The target is an acyl-CoA thioesterase from Flavobacteriales.

Target sequence: MKSRQSGIFVRWSAFALYPRIMVHKYEMRVRYSDTDQMQRLHHAAYVEYLEVVRIEFLRALGFSYSRLEQSGYLLPVNTLQVKYHRGVEYDEVLSFDTRVKVNSEIRLTFASEIHAADALVATATVELACIDSVRHRPCRLPEDLLHALQKASTEVE

Starting minibinder sequence: QEELSFLDPSVKRDAKKAKKKFFRKYERLPSKDESSGRFRATLPGHNVTMYASFEKEGDELTFSFEFEYSDDQ

The predicted pose of the binder on its target:
């Protein structure tokens, strides 16, 4: 059985509580292998970092992508946009503040604000659609996942 | 209708490669004279088209991606 004290408490500490808003917080250090010859973070690395952040967001809600896939659900990316405000160098720490919007029972959007040294360096949105892995057609999100996402959504007032 | 088989792991891998190729191209073209650009790629052996664009406005650089999945390719 899942230990609520060891697992869930740690996961919930990754969320910052504001009135009517749930914000997932995640930090990672820029690796040398992710930088160019000028020691600046490749723009492409943000896309991969954002995938990690989405996975950890879901994990913090108690859902792993692998278990969802085993249950017959895929969450492919429909659209992704990243706006870069300034460059980031090797060994800097990136802080991701991420919110989720439930667009419908099929679609959701993760929105991230990305900081380094308390300065905004990038913003991103990633829209996903829920797909049935057997028929490869749009389907409703699993009820328990949909419920958890709605509770975490920034659109609740 | 037709099933969408292009969502398998190999399609995801090739989409990653196409995104990397796009970013390498536009990271190598950071000039004051280029304010926008578009890129379209049909992923080899798959029914997926990636539309990518960039827009540079002052110091801000925006990349956008859209994926189109089809059975007809």
């Amino acid at each position: 059985m899942k230990s609520r004290q060891s697992g869930i408490f740690v996961r919930w500490s990754a969320f910052a509580l504001y009135p009517r808003i749930m914000v997932h917080k995640y930090e990672m250090r820029v690796r040398y292998s992710d930088t160019d010859q000028m020691q600046r973070l490749h723009h492409a690395a943000y896309v991969e970092y954002l995938e990690v952040v989405r996975i950890e967001f879901l994990r913090a809600l108690g859902f792993s992508y692998s278990r969802l896939e085993q249950s017959g659900y895929l969450l492919p990316v429909n659209t992704l946009q990243v706006k870069y405000h300034r460059g980031v160098e090797y060994d800097e720490v990136l802080s991701f503040d991420t919110r989720v919007k439930v667009n419908s029972e099929i679609r959701l959007t993760f929105a991230s604000e990305i900081h380094a040294a308390d300065a905004l360096v990038a913003t991103a949105t990633v829209e996903l659609a829920c797909i049935d892995s057997v028929r490869h057609r749009p389907c409703r999100l699993p009820e328990d996942l949909l419920h958890a996402l709605q509770k975490a959504s920034t659109e609740v007032e | 209708q037709e099933e969408l088989s292009f969502l398998d792991p190999s399609v995801k891998r090739d989409a990653k490669k196409a995104k990397k190729k796009f970013f390498r191209k536009y990271e190598r073209l950071p000039s004051k004279d280029e304010s926008s650009g578009r890129f379209r790629a049909t992923l080899p052996g798959h029914n997926v088209t990636m539309y990518a664009s960039f827009e540079k406005e002052g110091d801000e650089l925006t990349f956008s991606f859209e994926f189109e999945y089809s059975d007809d390719q």

Every structure and outcome described here is a computed prediction, not a measurement.

Introduced into the starting binder, the first incumbent, Phe23Ile and Thr62Val produce a predicted loss in binding. Phe23, on the binder's first helix, had rested against the target's His43, Ala44 and Val47, while Thr62, on its third strand, lay against the target's Gln81 and Lys83. The variant cannot be placed reliably, so neither substitution can be singled out.

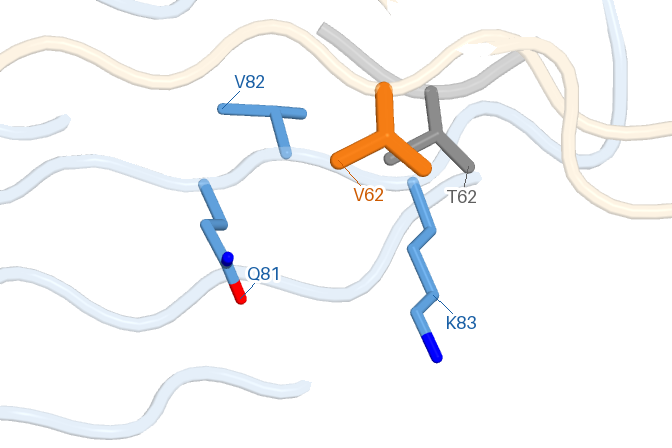
Thr62Val beside the target's Gln81, Val82 and Lys83, with the old side chain gray, the new one orange and target residues blue. In every panel, a dashed line is a polar contact in that particular model; the discussion ignores those that don't recur across predictions.

With Glu3Tyr, Leu7Gln, Glu27Lys and Glu60Met, predicted binding suffers. The binder's Leu7 had nestled against the target's Leu74, Ile131 and His136, and its Glu60 had hydrogen-bonded to the target's His85, which methionine is poorly suited to do. The other two positions made little contact. No dependable pose emerges to show which change matters.

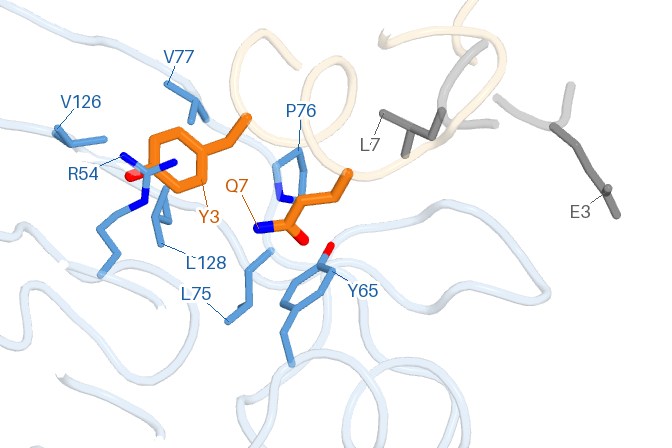
Glu3Tyr and Leu7Gln, overlaid on the earlier pose, near target residues including Leu75, Pro76 and Val77.

After Phe23Leu and Leu61Arg, the binder is predicted to hold on about as tightly as the incumbent. Leu23 still meets the target's His43 and Ala44, trading Val47 for Tyr84. Arg61 keeps its backbone hydrogen bond to the target's Tyr84 but loses the side-chain packing, while the binder's Lys20 gains a salt bridge to the target's Glu48. These changes may offset each other, and the incumbent stays.

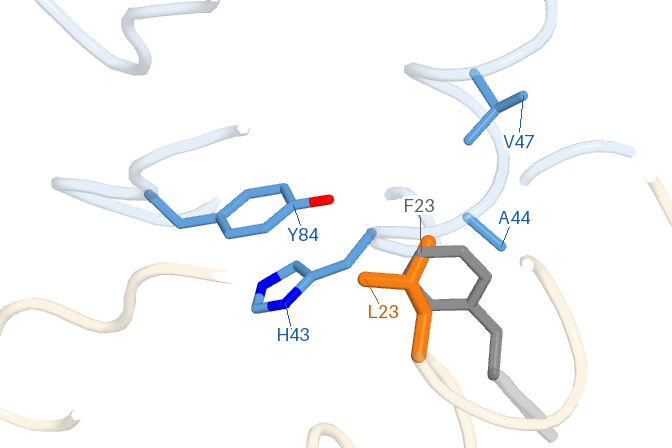
Phe23Leu with the target's His43, Ala44, Val47 and Tyr84.

Taken together, Phe23Ala and Ser64Ile appear to disfavor binding in the prediction, leaving the pose uncertain. Alanine removes the ring that covered the target's His43, Ala44 and Val47, and isoleucine removes the hydroxyl that bonded to the target's Gln81. Either could be responsible.

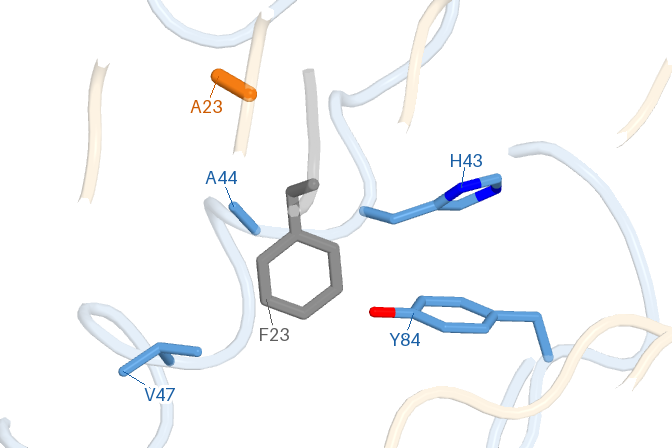
Phe23Ala with the target's His43, Ala44, Val47 and Tyr84.

Given Asp59Met and Phe67Ile, the variant is expected to fall short of the incumbent. The binder's Asp59 only grazed the target's Tyr84 and His85, and its Phe67 paired with the target's Asn78 through the backbone, as isoleucine also could. The variant has no trustworthy placement, and the old contacts do not explain why.

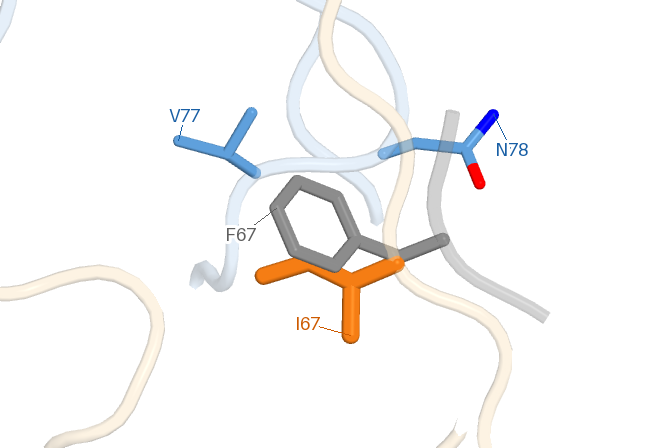
Phe67Ile with the target's Val77 and Asn78.

Under Gln1Glu, Phe23Leu, Asp59Glu and Ser64Asp, the modelled interface becomes weaker, with no settled pose. Leu23 was tolerated earlier, and positions 1 and 59 hardly engaged the target. This is the second setback involving Ser64, so its hydrogen bond to the target's Gln81 may matter, though neither trial isolates it.

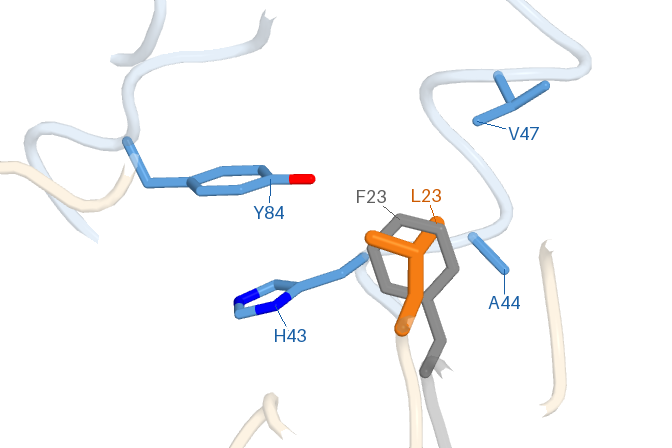
Phe23Leu with the target's His43, Ala44, Val47 and Tyr84.

Introduced into the incumbent, Leu7Ser and Phe63His produce a predicted gain in binding. Ser7 gives up leucine's nonpolar contacts. On the third strand, His63 preserves the packing against the target's His43 and Tyr84 and the backbone pairing with Val82, and adds a hydrogen bond to Tyr84. A ring that can also bond plausibly suits these polar aromatic neighbors. Both substitutions enter the new incumbent.

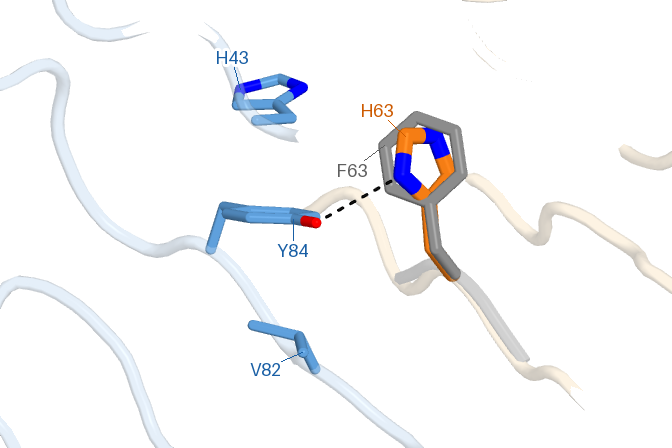
Phe63His with the target's His43, Val82 and Tyr84.

With Leu4Phe and Glu27Lys, predicted binding is unaffected. Phe4 keeps a backbone hydrogen bond to the target's His136 and now leans against that residue too. Lys27 merely brushes the target's His42, much as glutamate did. These loop positions seem peripheral here, and neither substitution is kept.

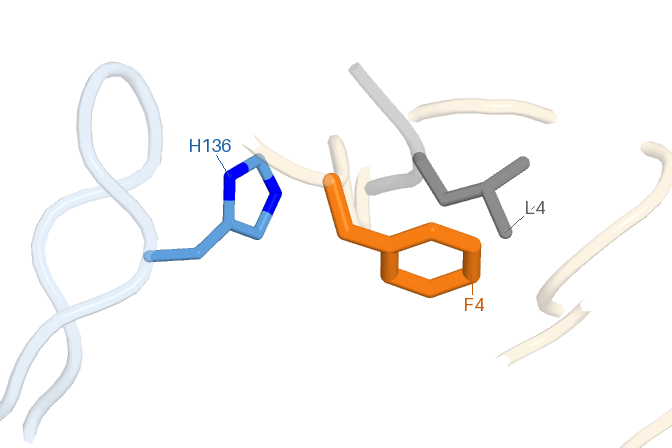
Leu4Phe with the target's His136.

After Glu27Leu and Phe67Asn, the binder is predicted to hold on more loosely than the incumbent. Leu27 gains packing and a backbone hydrogen bond with the target's Ala44, but the binder's Phe23 loses touch with the target's His43 and Ala44. Asn67 swaps nonpolar contact with the target's Val77 for a hydrogen bond to its backbone. The new bonds apparently do not repay the lost packing.

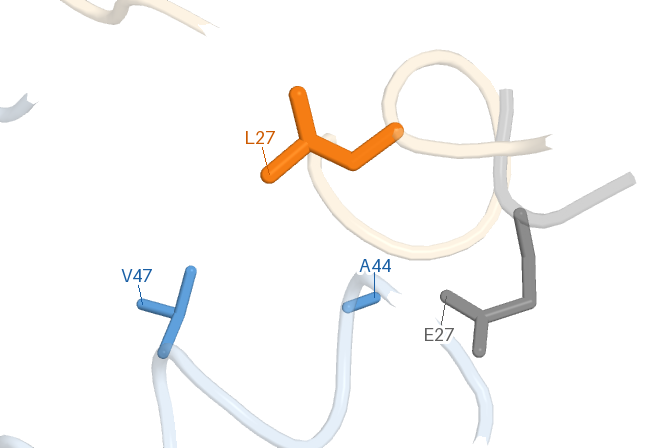
Glu27Leu with the target's Ala44 and Val47, the old binder overlaid on the new pose.

Taken together, Lys12Met, Lys19Met, Leu61Ile and Glu66Thr appear to favor binding in the prediction. Met12 has no steady partner, while Met19, Ile61 and Thr66 keep their predecessors' contacts with the target's Val47, Tyr84 and Thr79, respectively. The contacts alone do not explain the gain. Methionine may suit a valine neighbor better than lysine does, and branched isoleucine and threonine generally favor strands. All four are carried forward.

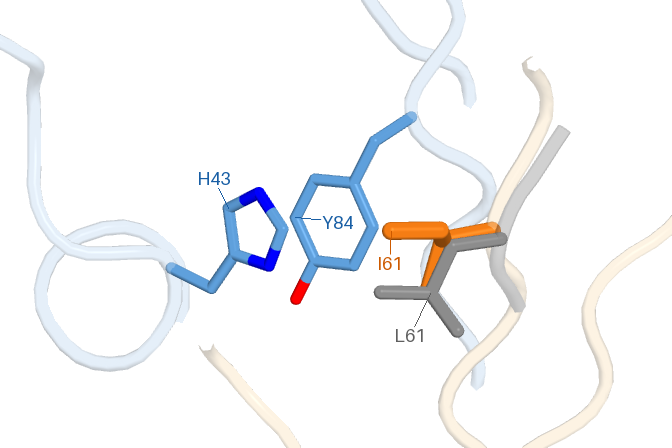
Leu61Ile with the target's His43 and Tyr84.

Given Phe23Arg and Tyr69Phe, the variant is expected to fall far short of the incumbent. Arg23 leaves the target's His43, Ala44 and Val47 for a salt bridge with Asp36 and a hydrogen bond with His42. Phe69 lacks the hydroxyl that bonded to the target's Val77 backbone. The pose shifts, and the binder's Ile61 loses its packing against the target's Tyr84, suggesting that the new polar contacts come at the expense of the wider fit.

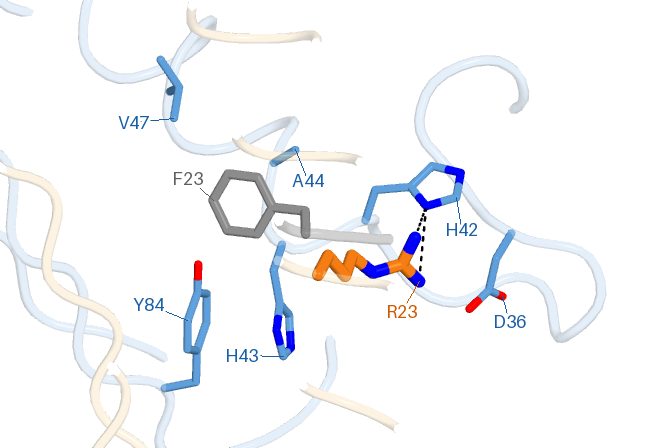
Phe23Arg with the target's Asp36, His42, His43, Ala44, Val47 and Tyr84.

Under Ala15Gln and Arg28Lys, the modelled interface becomes stronger. Ala15, on the binder's first helix, had no steady partner, whereas the longer glutamine lies against the target's Val77 and hydrogen-bonds to its backbone. Lys28 makes no lasting contact, so Gln15 is the likelier contributor. The binder's Met12 and Lys16 also gain packing, although His63 loses its hydrogen bond to the target's Tyr84. Both substitutions join the incumbent.

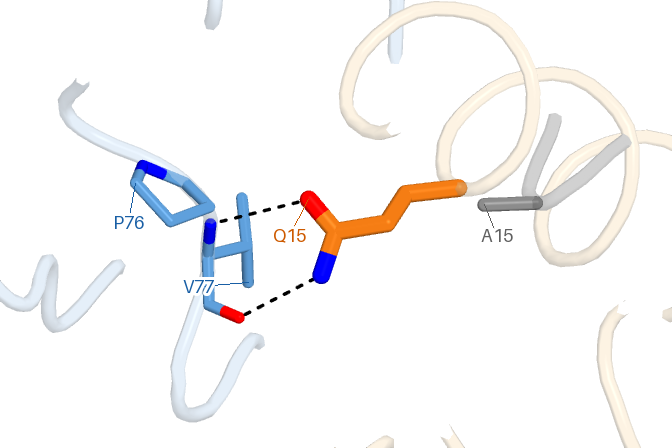
Ala15Gln with the target's Pro76 and Val77.

Introduced into the incumbent, Glu3Leu, Phe23Ser, Phe65Val and Asp71Ala produce a large predicted loss in binding, with no credible pose. Positions 3 and 71 had no steady contacts, but Phe23 covered the target's His43, Ala44, Val47 and Tyr84, and Phe65 covered its Leu80. Removing both rings at once may strip away too much nonpolar surface.

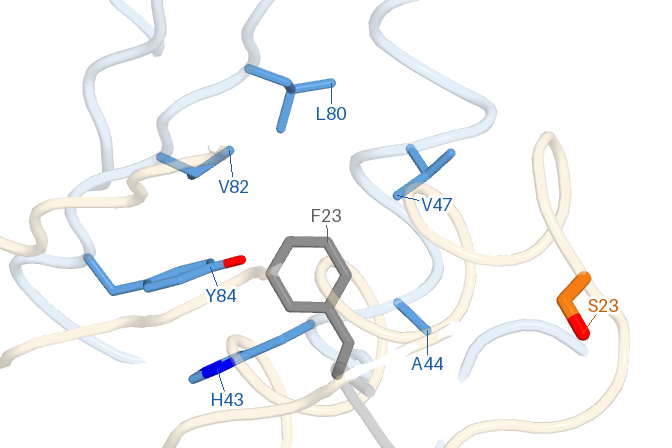
Phe23Ser, overlaid on the earlier pose, with target residues including His43, Ala44, Val47 and Tyr84.

With Val11Leu and Phe23Ala, predicted binding improves. Leu11 reaches the target's Pro76, which valine did not, while Ala23 touches only the target's Ala44. The binder's His63 regains its hydrogen bond to the target's Tyr84, and its Lys28 forms a salt bridge with the target's Asp36. A smaller residue may let the helix settle differently. Ala23 fared poorly alongside Ser64Ile in the starting design, so its effect evidently depends on context. Both substitutions are adopted.

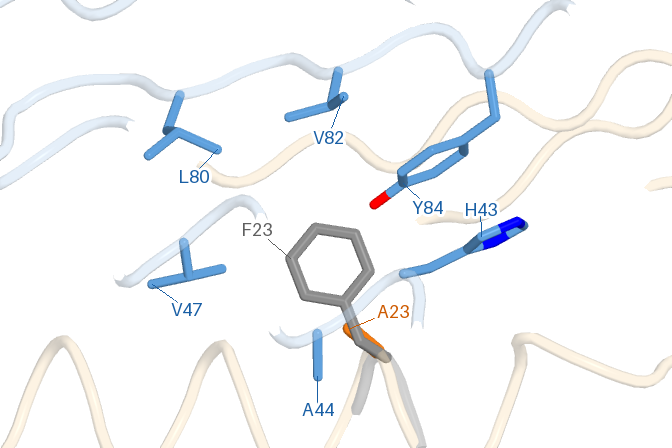
Phe23Ala with the target's His43, Ala44, Val47, Leu80, Val82 and Tyr84.

After Arg24Leu, Glu60Gln, Phe65Trp and Phe67Leu, the binder is predicted to hold on far more loosely than the incumbent. Leu24 forfeits a hydrogen bond to the target's His42, while Gln60 keeps the one to His85. Trp65 and Leu67 preserve the strand pairing, but the binder's Leu11, Lys16 and Met19 lose packing against the target's Pro76, Glu48 and Leu80, respectively. The bulkier tryptophan may crowd the helix away, though it is not tested alone.

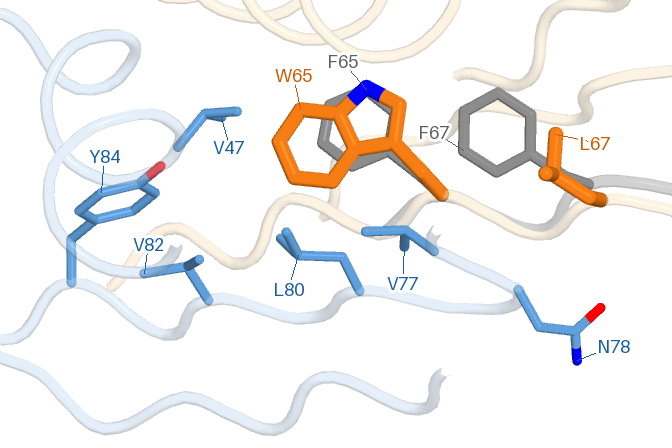
Phe65Trp and Phe67Leu with target residues including Val77, Asn78 and Leu80.

Taken together, Phe6Ala and Asp72Leu appear to disfavor binding strongly in the prediction. Neither loop position had a steady partner, and Leu72 now meets the target's Ile131 and His136. Yet the binder's Lys16 loses its salt bridge to the target's Glu48, and its Met19 and Lys20 lose packing. The damage seems indirect, perhaps through a change in how the helix is supported.

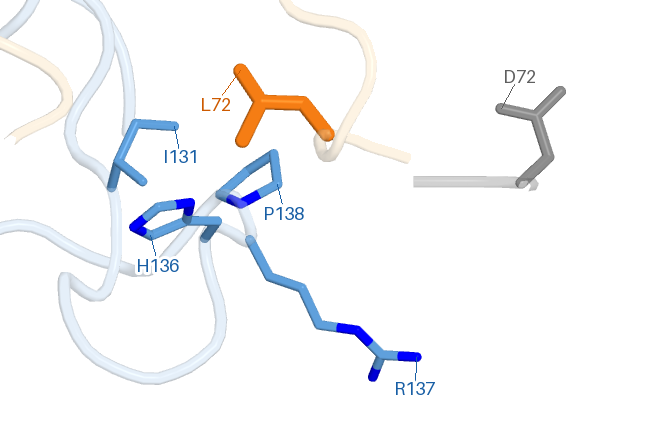
Asp72Leu with the target's Ile131, His136, Arg137 and Pro138, the old binder overlaid on the new pose.

Given Lys16Arg and Tyr69Phe, the variant is expected to equal the incumbent, which stays. Lys16 formed salt bridges with the target's Glu48 and Glu51, and arginine retains the one to Glu51. Phe69 still rests against the target's Pro76 without bonding to Val77. The hydroxyl seems dispensable here, which points to Phe23Arg as the likelier cause of the large loss when Tyr69Phe accompanied it.

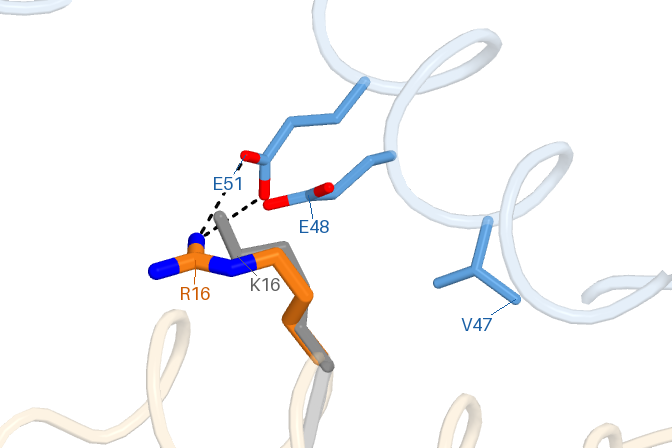
Lys16Arg with the target's Val47, Glu48 and Glu51.

Under Glu2Ser and Asp8Gln, the modelled interface becomes much weaker, and the binder's placement is unresolved. Both substitutions remove a negative charge from the binder's opening loop, but neither original residue steadily touched the target, so the contacts offer no explanation.

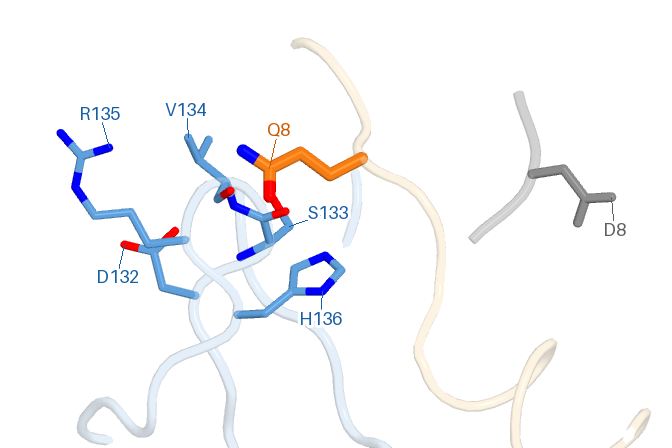
Asp8Gln, overlaid on the earlier pose, beside the target's Asp132 through His136.

Introduced into the incumbent, Asp8Gln and Lys16Arg produce no net change in predicted binding, and neither is kept. Gln8 gains contact with the target's Leu74 and Ser133, and Arg16 again keeps the salt bridge to the target's Glu51. Since Gln8 is tolerated here, the preceding loss probably involves Glu2Ser, alone or in combination.

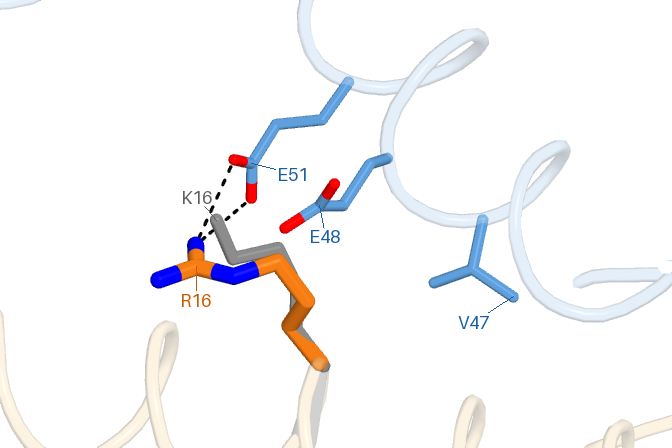
Lys16Arg with the target's Val47, Glu48 and Glu51.

The best design carries Leu7Ser, Val11Leu, Lys12Met, Ala15Gln, Lys19Met, Phe23Ala, Arg28Lys, Leu61Ile, Phe63His and Glu66Thr. It is predicted to bind far better than the start, with a confidently modelled interface.

Final sequence: QEELSFSDPSLMRDQKKAMKKFARKYEKLPSKDESSGRFRATLPGHNVTMYASFEKEGDEITHSFTFEYSDDQ

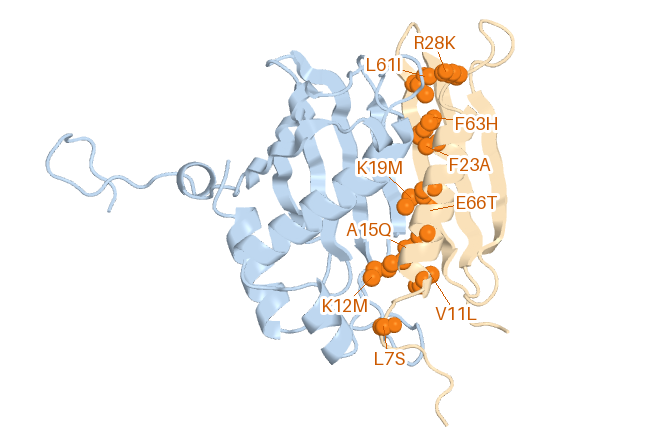
The final complex, with the target pale blue, the binder pale orange and side chains that differ from the start as orange spheres.

The predictions favor a binder that pairs a strand with the target's Asn78, Leu80, Val82 and Tyr84 through the backbone at positions 67, 65, 63 and 61. Along that strand they favor phenylalanines at 65 and 67, a branched nonpolar residue at 61, a hydrogen-bonding ring at 63, and polar partners for the target's Gln81 and His85 at 64 and 60.

On the binder's first helix, they favor nonpolar side chains at 11, 12 and 19 against the target's Leu75, Pro76, Val47 and Leu80, and glutamine at 15 to reach its Val77 backbone. Positive charges at 16 and 20 suit the target's Glu48 and Glu51, and Arg24 bonds to its His42. Alanine suffices at 23 once the surrounding interface is built up.

The predictions discourage arginine or serine at 23, replacing Ser64, Phe65 or Phe67, and assuming that loop residues without contacts are free to change. Because every trial combines substitutions, these preferences remain inferences.